How can a small helical protein hold on to a surface that mixes oily side chains with charges and exposed backbone? Covering hydrocarbon releases water, but any polar group covered along with it needs a new partner. That is the problem posed by this site on a gamma-glutamylcyclotransferase family protein from an unclassified Microbacterium.

The target sequence is: MAEDATELLFVYGLLTRTDLQLDTFGRRIETTPDVLPGYRLGYAEFDMPLVAGLTGMRRHPVAHETDDPLDKLVGDVLELTLAELDAADEYAAPGYRRIRATLESGVDAWVFVPLTPPAVGD

The starting binder, a 68-residue minibinder with three helices, is: SYYEEIENFFKEIRKKLEKLLEKAKPKISPEEYKRLREKSMKQLKKERKRFMIMYPVEELLKEFKKQQ

Structure prediction before any mutation:
């Protein structure tokens, strides 16, 4: 478990919060602002039954790839170990998968995207 | 701050869940209620962590404001 933090994960949600980082990884994570080109927010059917049922939300915003290279999603890059990346996978499953992307800075990073494209489905 | 708004969002969700659990309480056995409560709270904790990791903050705040 004593590994270098060599994995880069681009996040566009709340994982930049120190409290969540400590709860998830046990340490503060080195973060750097960045931008994911070719993506924007769309809507998908809600995959969190309690939140959906208690709030009435039917669709939620998700990142999705577009045809327009000028579309951008603002977020942060987290420097993680492989073990920490595996921990993030556990919270993202079953609705998300990781892809590899090149950010606006030129950095290559992992990005969680929905398993199904932003449409009602599988 | 928007972090405070997200925390308040989940406090309100928990409050609504507690109300539903209280409505169910007289309709089921104490053991069934305990299992239902434990399962519901565990699921909410899981959904909260997933929500905070996966969902875009700016769009979420827009949705939260619509419900006010």
């Amino acid at each position: 478990m004593a590994e270098d933090a060599t994995e880069l994960l681009f996040v566009y949600g709340l994982l930049t919060r120190t409290d969540l980082q400590l709860d998830t990884f046990g340490r503060r994570i080195e973060t750097t602002p960045d931008v994911l080109p070719g993506y924007r927010l769309g809507y998908a059917e809600f995959d969190m039954p309690l939140v959906a049922g208690l709030t009435g939300m039917r669709r939620h915003p998700v990142a999705h790839e577009t045809d327009d290279p000028l579309d951008k999603l603002v977020g942060d890059v987290l420097e993680l170990t492989l073990a920490e990346l595996d921990a993030a996978d556990e919270y993202a499953a079953p609705g998300y998968r990781r892809i590899r992307a090149t950010l606006e800075s030129g950095v290559d990073a992992w990005v969680f995207v929905p398993l199904t494209p932003p449409a009602v489905g599988d | 701050s928007y972090y405070e708004e997200i925390e308040n969002f989940f406090k309100e969700i928990r409050k609504k869940l507690e109300k539903l659990l209280e409505k169910a309480k007289p309709k089921i056995s104490p053991e069934e209620y305990k299992r239902l409560r434990e399962k519901s709270m565990k699921q909410l904790k899981k959904e909260r962590k997933r929500f905070m990791i996966m969902y875009p903050v700016e769009e979420l705040l827009k949705e939260f404001k619509k419900q006010q």

All structures and binding outcomes here are computed, not measured. Each mutant is built on the running best and compared with it. Target residues are always identified as such, and all others belong to the binder.

## Larger aromatics

What happens when K16R, M54F, L60F and F64W go in together? K16 hydrogen-bonds to the backbone of target L54, and M54 rests on target A92, Y96 and F112. L60 grazes target P61, while F64 has no lasting contact.

Predicted binding is improved, and this mutant becomes the running best. R16 keeps the hydrogen bond, F54 meets target Y91, A92 and F112, F60 spreads across target F46, M57, H60 and P61, and W64 reaches target T55 and M57. The larger rings probably bury more oily surface, though the credit is shared.

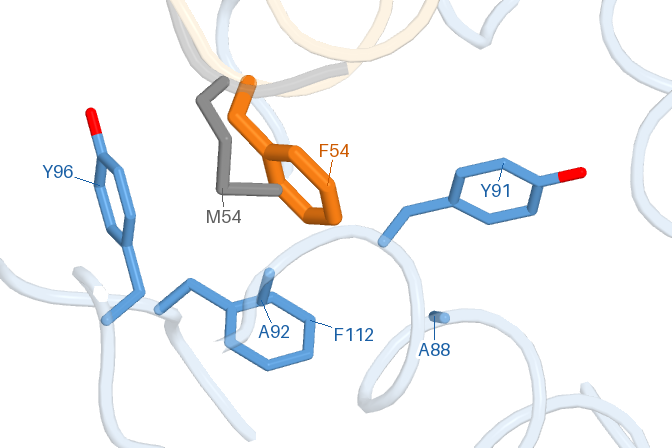
M54F beside target Y91, A92 and F112, with the old side chain gray, the new one orange and target residues blue. Only one of the repeated predictions is pictured each time, with dashes for its possible hydrogen bonds; the text counts only contacts that most of the models share.

## Polarity across the helices

How does the binder take L17R, L44N, E47D and F60Q? Both leucines touch target L50, E47 hydrogen-bonds to the backbone of target L50 and V51, and F60 covers the patch around target F46.

Predicted binding is greatly reduced, and the model cannot place the mutant reliably. Polar groups probably suit these oily surfaces poorly, and aspartate may be too short to reach the backbone.

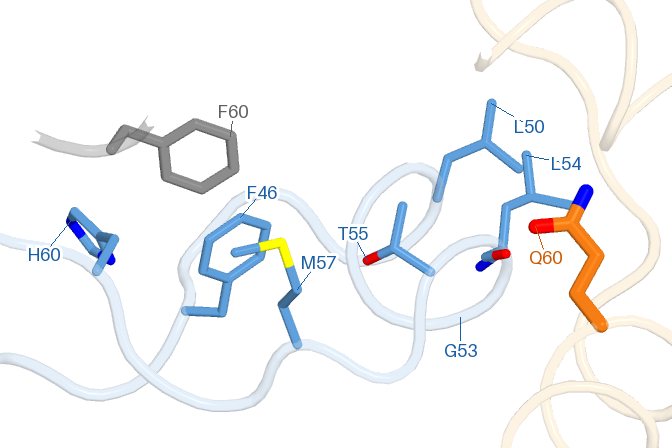
F60Q near target F46, M57 and H60, with the mutant laid onto the earlier design's pose.

## Along helix 3

Do E59L and Q67H make a difference? E59 lies against target L41 and P61, and Q67 against target M57.

Predicted binding is essentially unchanged, so neither is kept. Both new side chains touch the same partners as before, suggesting that the charge at 59 matters little.

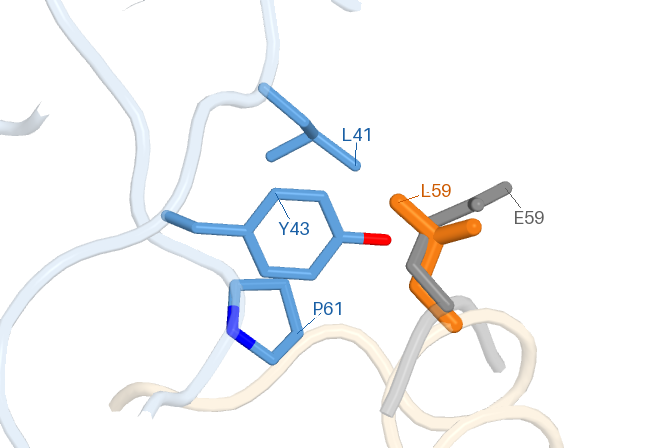
E59L with target L41, Y43 and P61.

## The loop tyrosine

What follows from I6A, R14E and Y55E? I6 touches target L14, and R14 has no regular partner. Y55 hydrogen-bonds to target D47 and leans on target M48, H60 and Y96.

This mutant is more likely to bind, by the model, and all three substitutions carry forward. A6 only brushes target L14 and E14 stays clear, but E55 hydrogen-bonds to target H60, and E63 gains a salt bridge to target R59. The new polar pairings may outweigh the lost bulk.

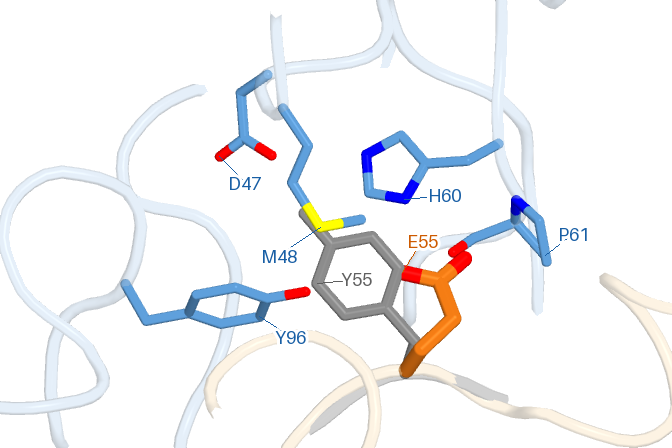
Y55E among target D47, M48, H60 and Y96.

## Charges in helix 1

Can the interface accommodate I13E, L17K and Q43T? I13 sits on target L54 and T55, while L17 and Q43 touch target L50.

Predicted binding is sharply reduced. E13 and K17 still lie against target leucines, but T43 loses contact, and R16 and L20 come away from target L54. Burying charges against hydrocarbon is a likely cost.

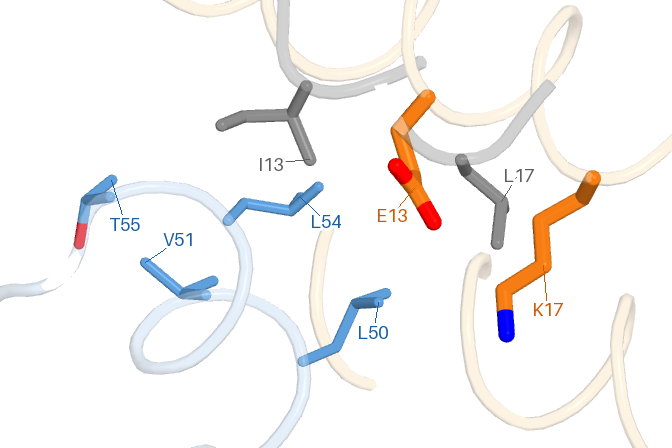
I13E and L17K facing target L50, V51, L54 and T55.

## Two outlying positions

What comes of E12I and Q67A? E12 makes no consistent contact, and Q67 now only skims target M57.

Predicted binding is improved, giving a new running best. I12 and A67 touch no more than their predecessors, and E63 even loses its salt bridge, so the contacts do not explain the gain.

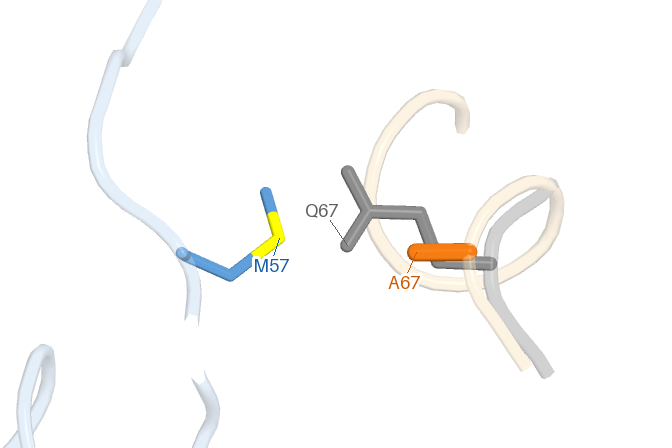
Q67A next to target M57.

## Revisiting earlier residues

Suppose A6I, F60L and A67Q restore starting residues, with E55G added: what then? A6 and A67 lightly touch target L14 and M57 respectively, E55 bonds to target H60, and F60 spans target F46, M57, H60 and P61.

The mutant is far less likely to bind, by the model. I6 regains target L14, Q67 stays marginal and L60 keeps the ring's partners, but G55 loses the hydrogen bond, and Y3 leaves target L14 and R17. Glycine may also loosen the loop.

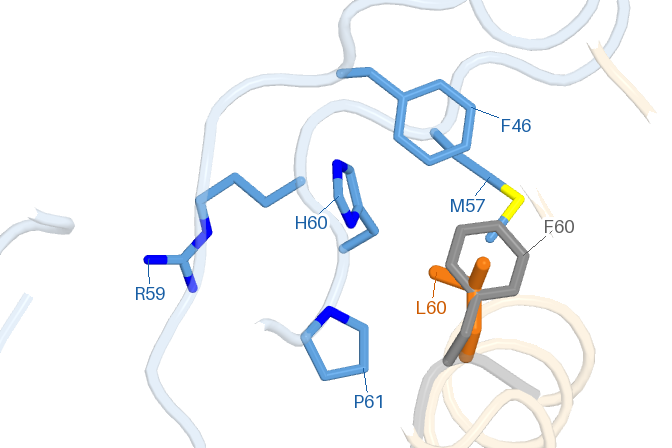
F60L against target F46, M57, H60 and P61.

## Reshaping helix 2

How do S40H, M52L and I53F fare? S40 grazes target L50, M52 touches target L14 and L20, and I53 fits against target L15 and Y91.

Predicted binding is greatly reduced, with no trustworthy bound arrangement. Crowding by either new ring is plausible, but cannot be confirmed without a structure.

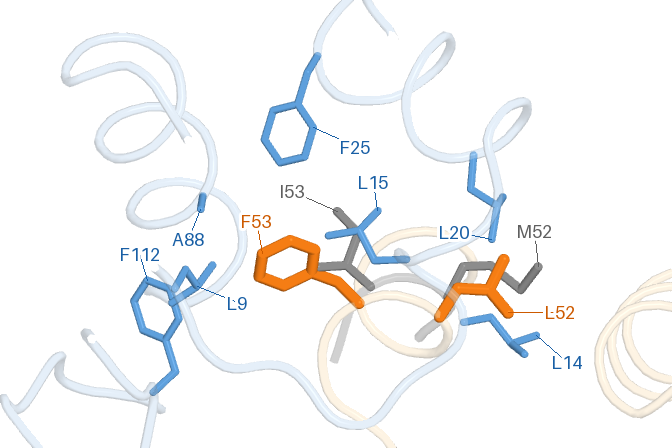
I53F and M52L near target L14, L15 and L20.

## Around the turn

What is the effect of R50V, F54M and P56T? R50 forms a salt bridge with target D47 and hydrogen-bonds to the backbone of target Y91 and A93. F54 nestles among target Y91, A92, Y96 and F112, and P56 meets target Y12, L41 and P61.

By the model, the mutant is much less likely to bind, and its position is uncertain. Valine cannot replace arginine's hydrogen bonds, and losing both the aromatic ring and the rigid proline may compound that.

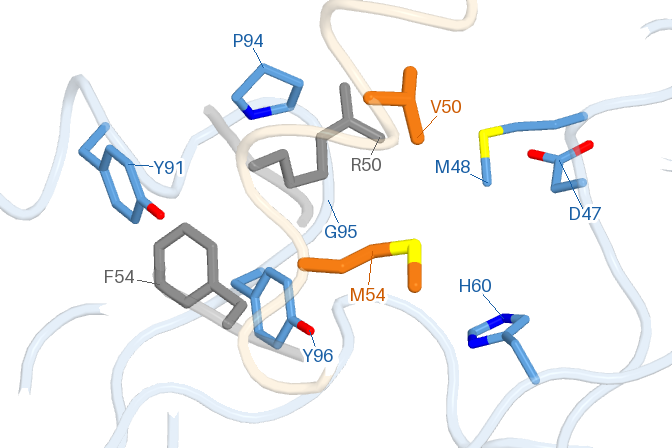
F54M and R50V near target D47, M48, Y91 and Y96.

## The amino terminus

Where do S1N and Y3K lead? S1 brushes target R17, and Y3 lies across target L14, R17 and D19.

Predicted binding is heavily reduced. N1 has no stable contact, while K3 keeps the same neighbors and adds a salt bridge to target D19. An exposed ion pair may be poor compensation for a ring, especially with target R17 nearby.

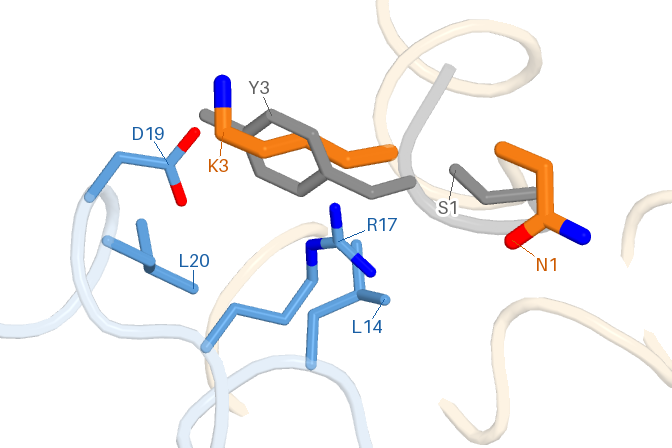
Y3K and S1N beside target L14, R17 and D19.

## Scattered substitutions

What about I13V, S40Q, R50M and F60L? I13 touches target L54 and T55, and S40 skims target L50. R50 bonds to target D47 and nearby backbone, and F60 covers the patch around target F46.

The outcome is a large reduction in predicted binding. V13 retains only target L54, Q40 stays marginal, and L60 loses target F46. M50 rests on target Y96 without arginine's polar bonds, which is a plausible but unproven cause.

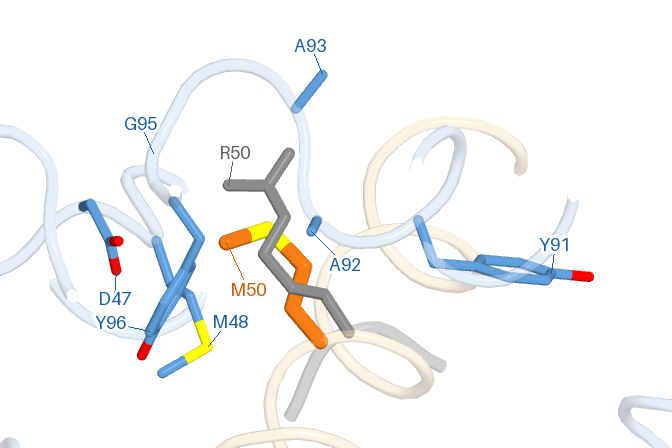
R50M among target D47, Y91, A93 and Y96.

## Oily for oily

Does the model distinguish L17I and F51L from the residues they replace? L17 touches target L50, and F51 touches target M48.

It does: the mutant is far less likely to bind. Both contacts survive and I17 adds target L54, though F10, I13 and L20 each lose a partner. Isoleucine's branch near the backbone may shift helix 1, but the contacts hardly account for so large a drop.

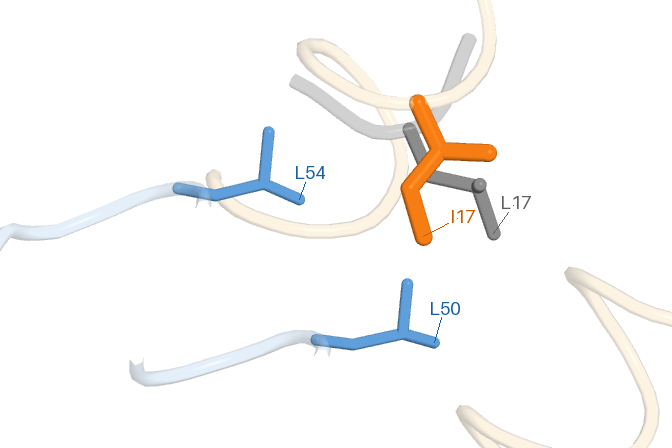
L17I with target L50 and L54.

## Shorter side chains

How does F9I combine with R50N? F9 lies on target V51 and T55, while R50 links target D47 with the backbone of target Y91 and A93.

Predicted binding is severely reduced, and no dependable complex emerges. Asparagine can donate hydrogen bonds but lacks arginine's reach and charge, and the missing ring at 9 could matter too.

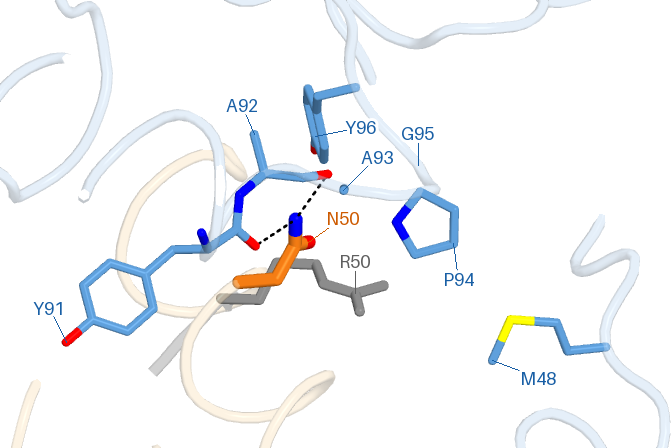
R50N near target Y91, A93 and Y96.

## Both ends of the chain

What do S1V and A67S change? S1 and A67 make only glancing contact, with target R17 and M57 respectively.

Predicted binding is greatly reduced. V1 still grazes its partner and S67 drifts out of contact, differences too small to explain the result.

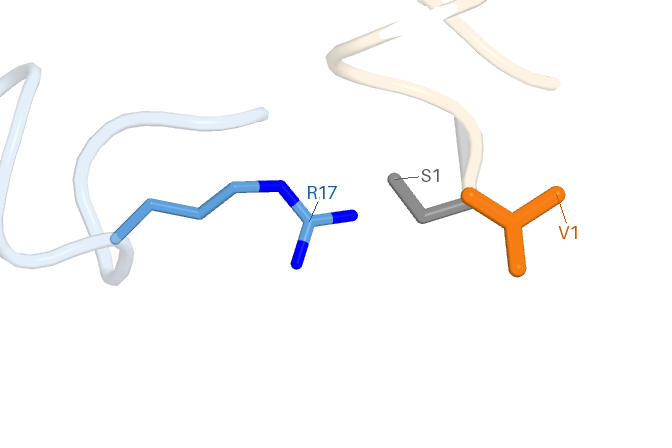
S1V beside target R17.

## Branched side chains

And if I13V is paired with F51I? I13 rests on target L54 and T55, and F51 on target M48.

This mutant is more likely to bind, by the model, and takes over as the running best. V13 keeps target L54, while I51 touches both target M48 and V51. F9 also gains target M57, F54 reaches target A88, and E55 bonds to target Y96. Smaller side chains may let the helices settle closer, although shape seems to count, since the mutant with leucine at 51 fared poorly.

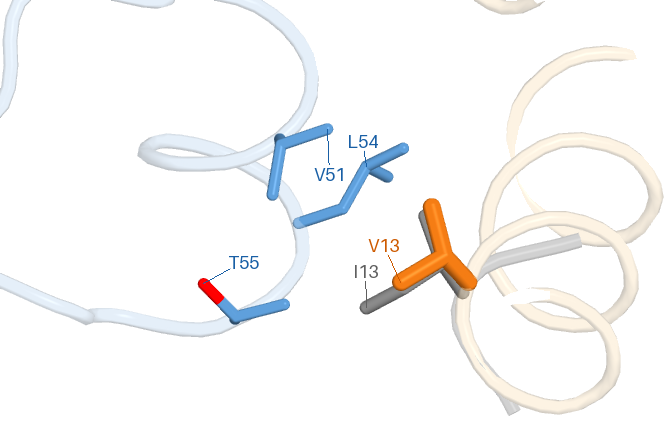
I13V near target V51, L54 and T55.

## Positions 52 and 53

How do M52L and I53F behave without S40H? M52 touches target L14 and L20, and I53 now contacts target L15, L20, T24 and Y91.

Predicted binding is reduced. L52 forms a backbone hydrogen bond with target L14 but no longer nestles against it, and F53 loses target L20. K49 and R50 also give up bonds to the backbone of target D23 and Y91, so the ring may be displacing its neighbors.

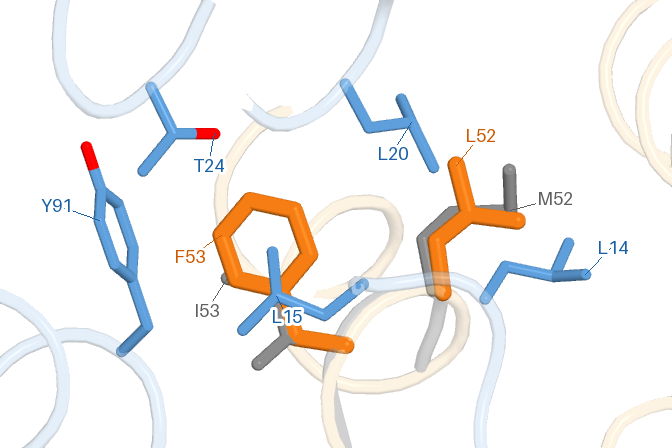
I53F and M52L among target L14, L15, L20, T24 and Y91.

## Backbone partners

What results from Y3W, R16Q, E47T and R50M? Y3 lies on target L14, R17 and D19. The others hydrogen-bond to target backbone: R16 at L54, E47 at L50 and V51, and R50 at Y91 and A93.

By the model, the mutant is much less likely to bind. W3 adds target L20, but Q16, T47 and M50 keep only nonpolar contacts. Those missing hydrogen bonds probably outweigh the larger ring.

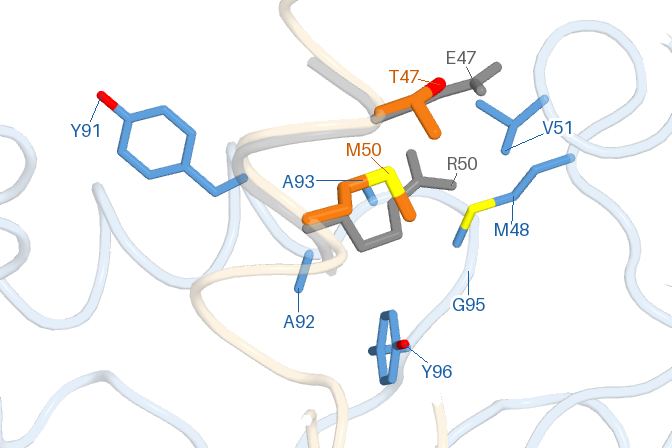
R50M and E47T near target M48, V51, Y91 and A93.

## Fewer charges

What is the response to F10Y, K49M, E55A and E59I? F10 grazes target V51, K49 forms a salt bridge with target D23, E55 bonds to target H60 and Y96, and E59 touches target L41 and P61.

Predicted binding is steeply reduced. Y10 stays marginal, and I59 meets target Y43 and P61. M49 lies on target L20 and Y91, but neither it nor A55 can make the old polar bonds, the likeliest loss given that leucine was tolerated at 59.

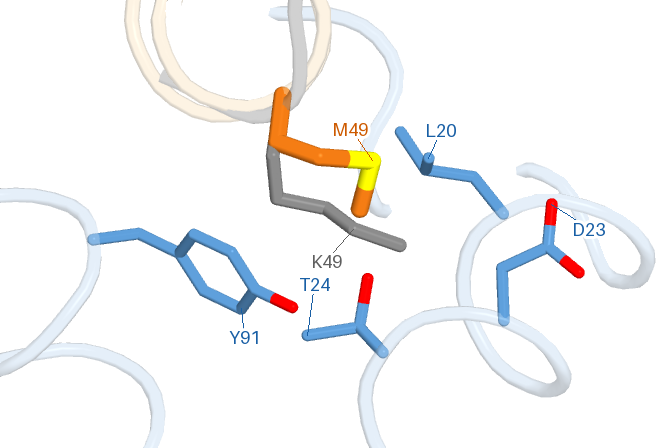
K49M beside target L20, D23, T24 and Y91.

## A pair of phenylalanines

How does I53F perform alongside M41F? I53 sits among target L15, L20, T24 and Y91, whereas M41 has no persistent contact.

Predicted binding is greatly reduced. F41 stays off the target and F53 keeps isoleucine's partners, but K49 and R50 lose their bonds to target backbone. Every mutant carrying F53 falls short, suggesting a space too tight for a ring, though the substitution is never tested alone.

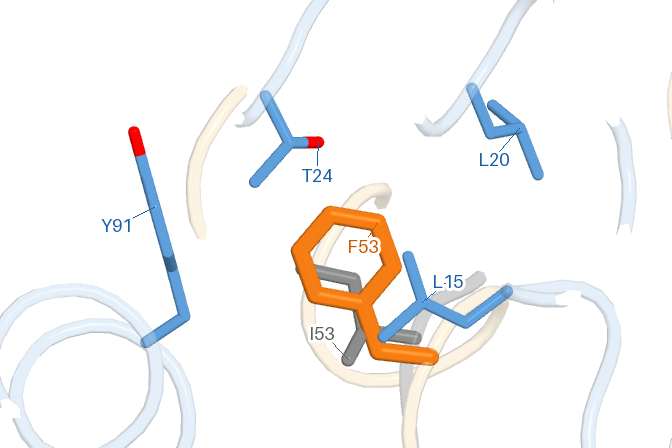
I53F among target L15, L20, T24 and Y91.

## What this target wants

The overall best carries K16R, M54F, L60F, F64W, I6A, R14E, Y55E, E12I, Q67A, I13V and F51I, and its predicted binding is greatly improved over the start, with a confidently modelled interface.

Its sequence is: SYYEEAENFFKIVEKRLEKLLEKAKPKISPEEYKRLREKSMKQLKKERKRIMIFEPVEEFLKEWKKAQ

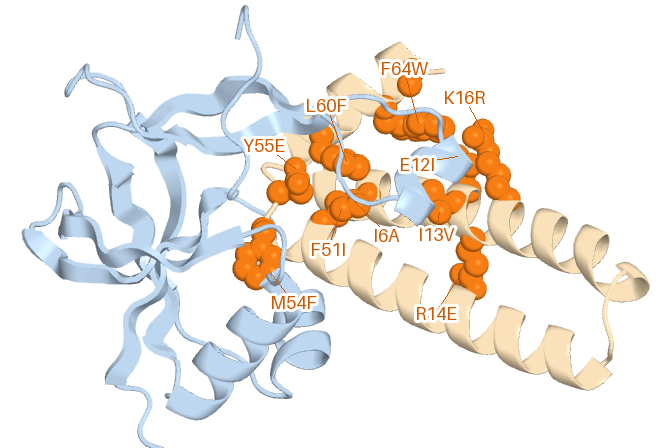
The final complex, with the target pale blue, the binder pale orange and side chains that differ from the start as orange spheres.

The predictions favor oily side chains of carefully matched size. F9, V13, L17 and L44 cover the target helix bearing L50, V51, L54 and T55. I51, M52 and I53 fill the center, and P56 meets target Y12, L41 and P61. Rings are favored at 54 beside target Y91 and F112, at 60 and 64 around target M57, and at 3 over target L14 and R17.

They also favor long polar side chains with specific partners: R16, E47 and R50 for exposed target backbone, K49 for target D23, and E55 for target H60 and Y96. Position 59 appears more permissive.

The modelled results argue against charges at 13 and 17, phenylalanine at 53, shrinking 60, and replacing R50 or stripping the other polar anchors. Because the substitutions always come in groups, these preferences are inferences, firmest where several mutants agree.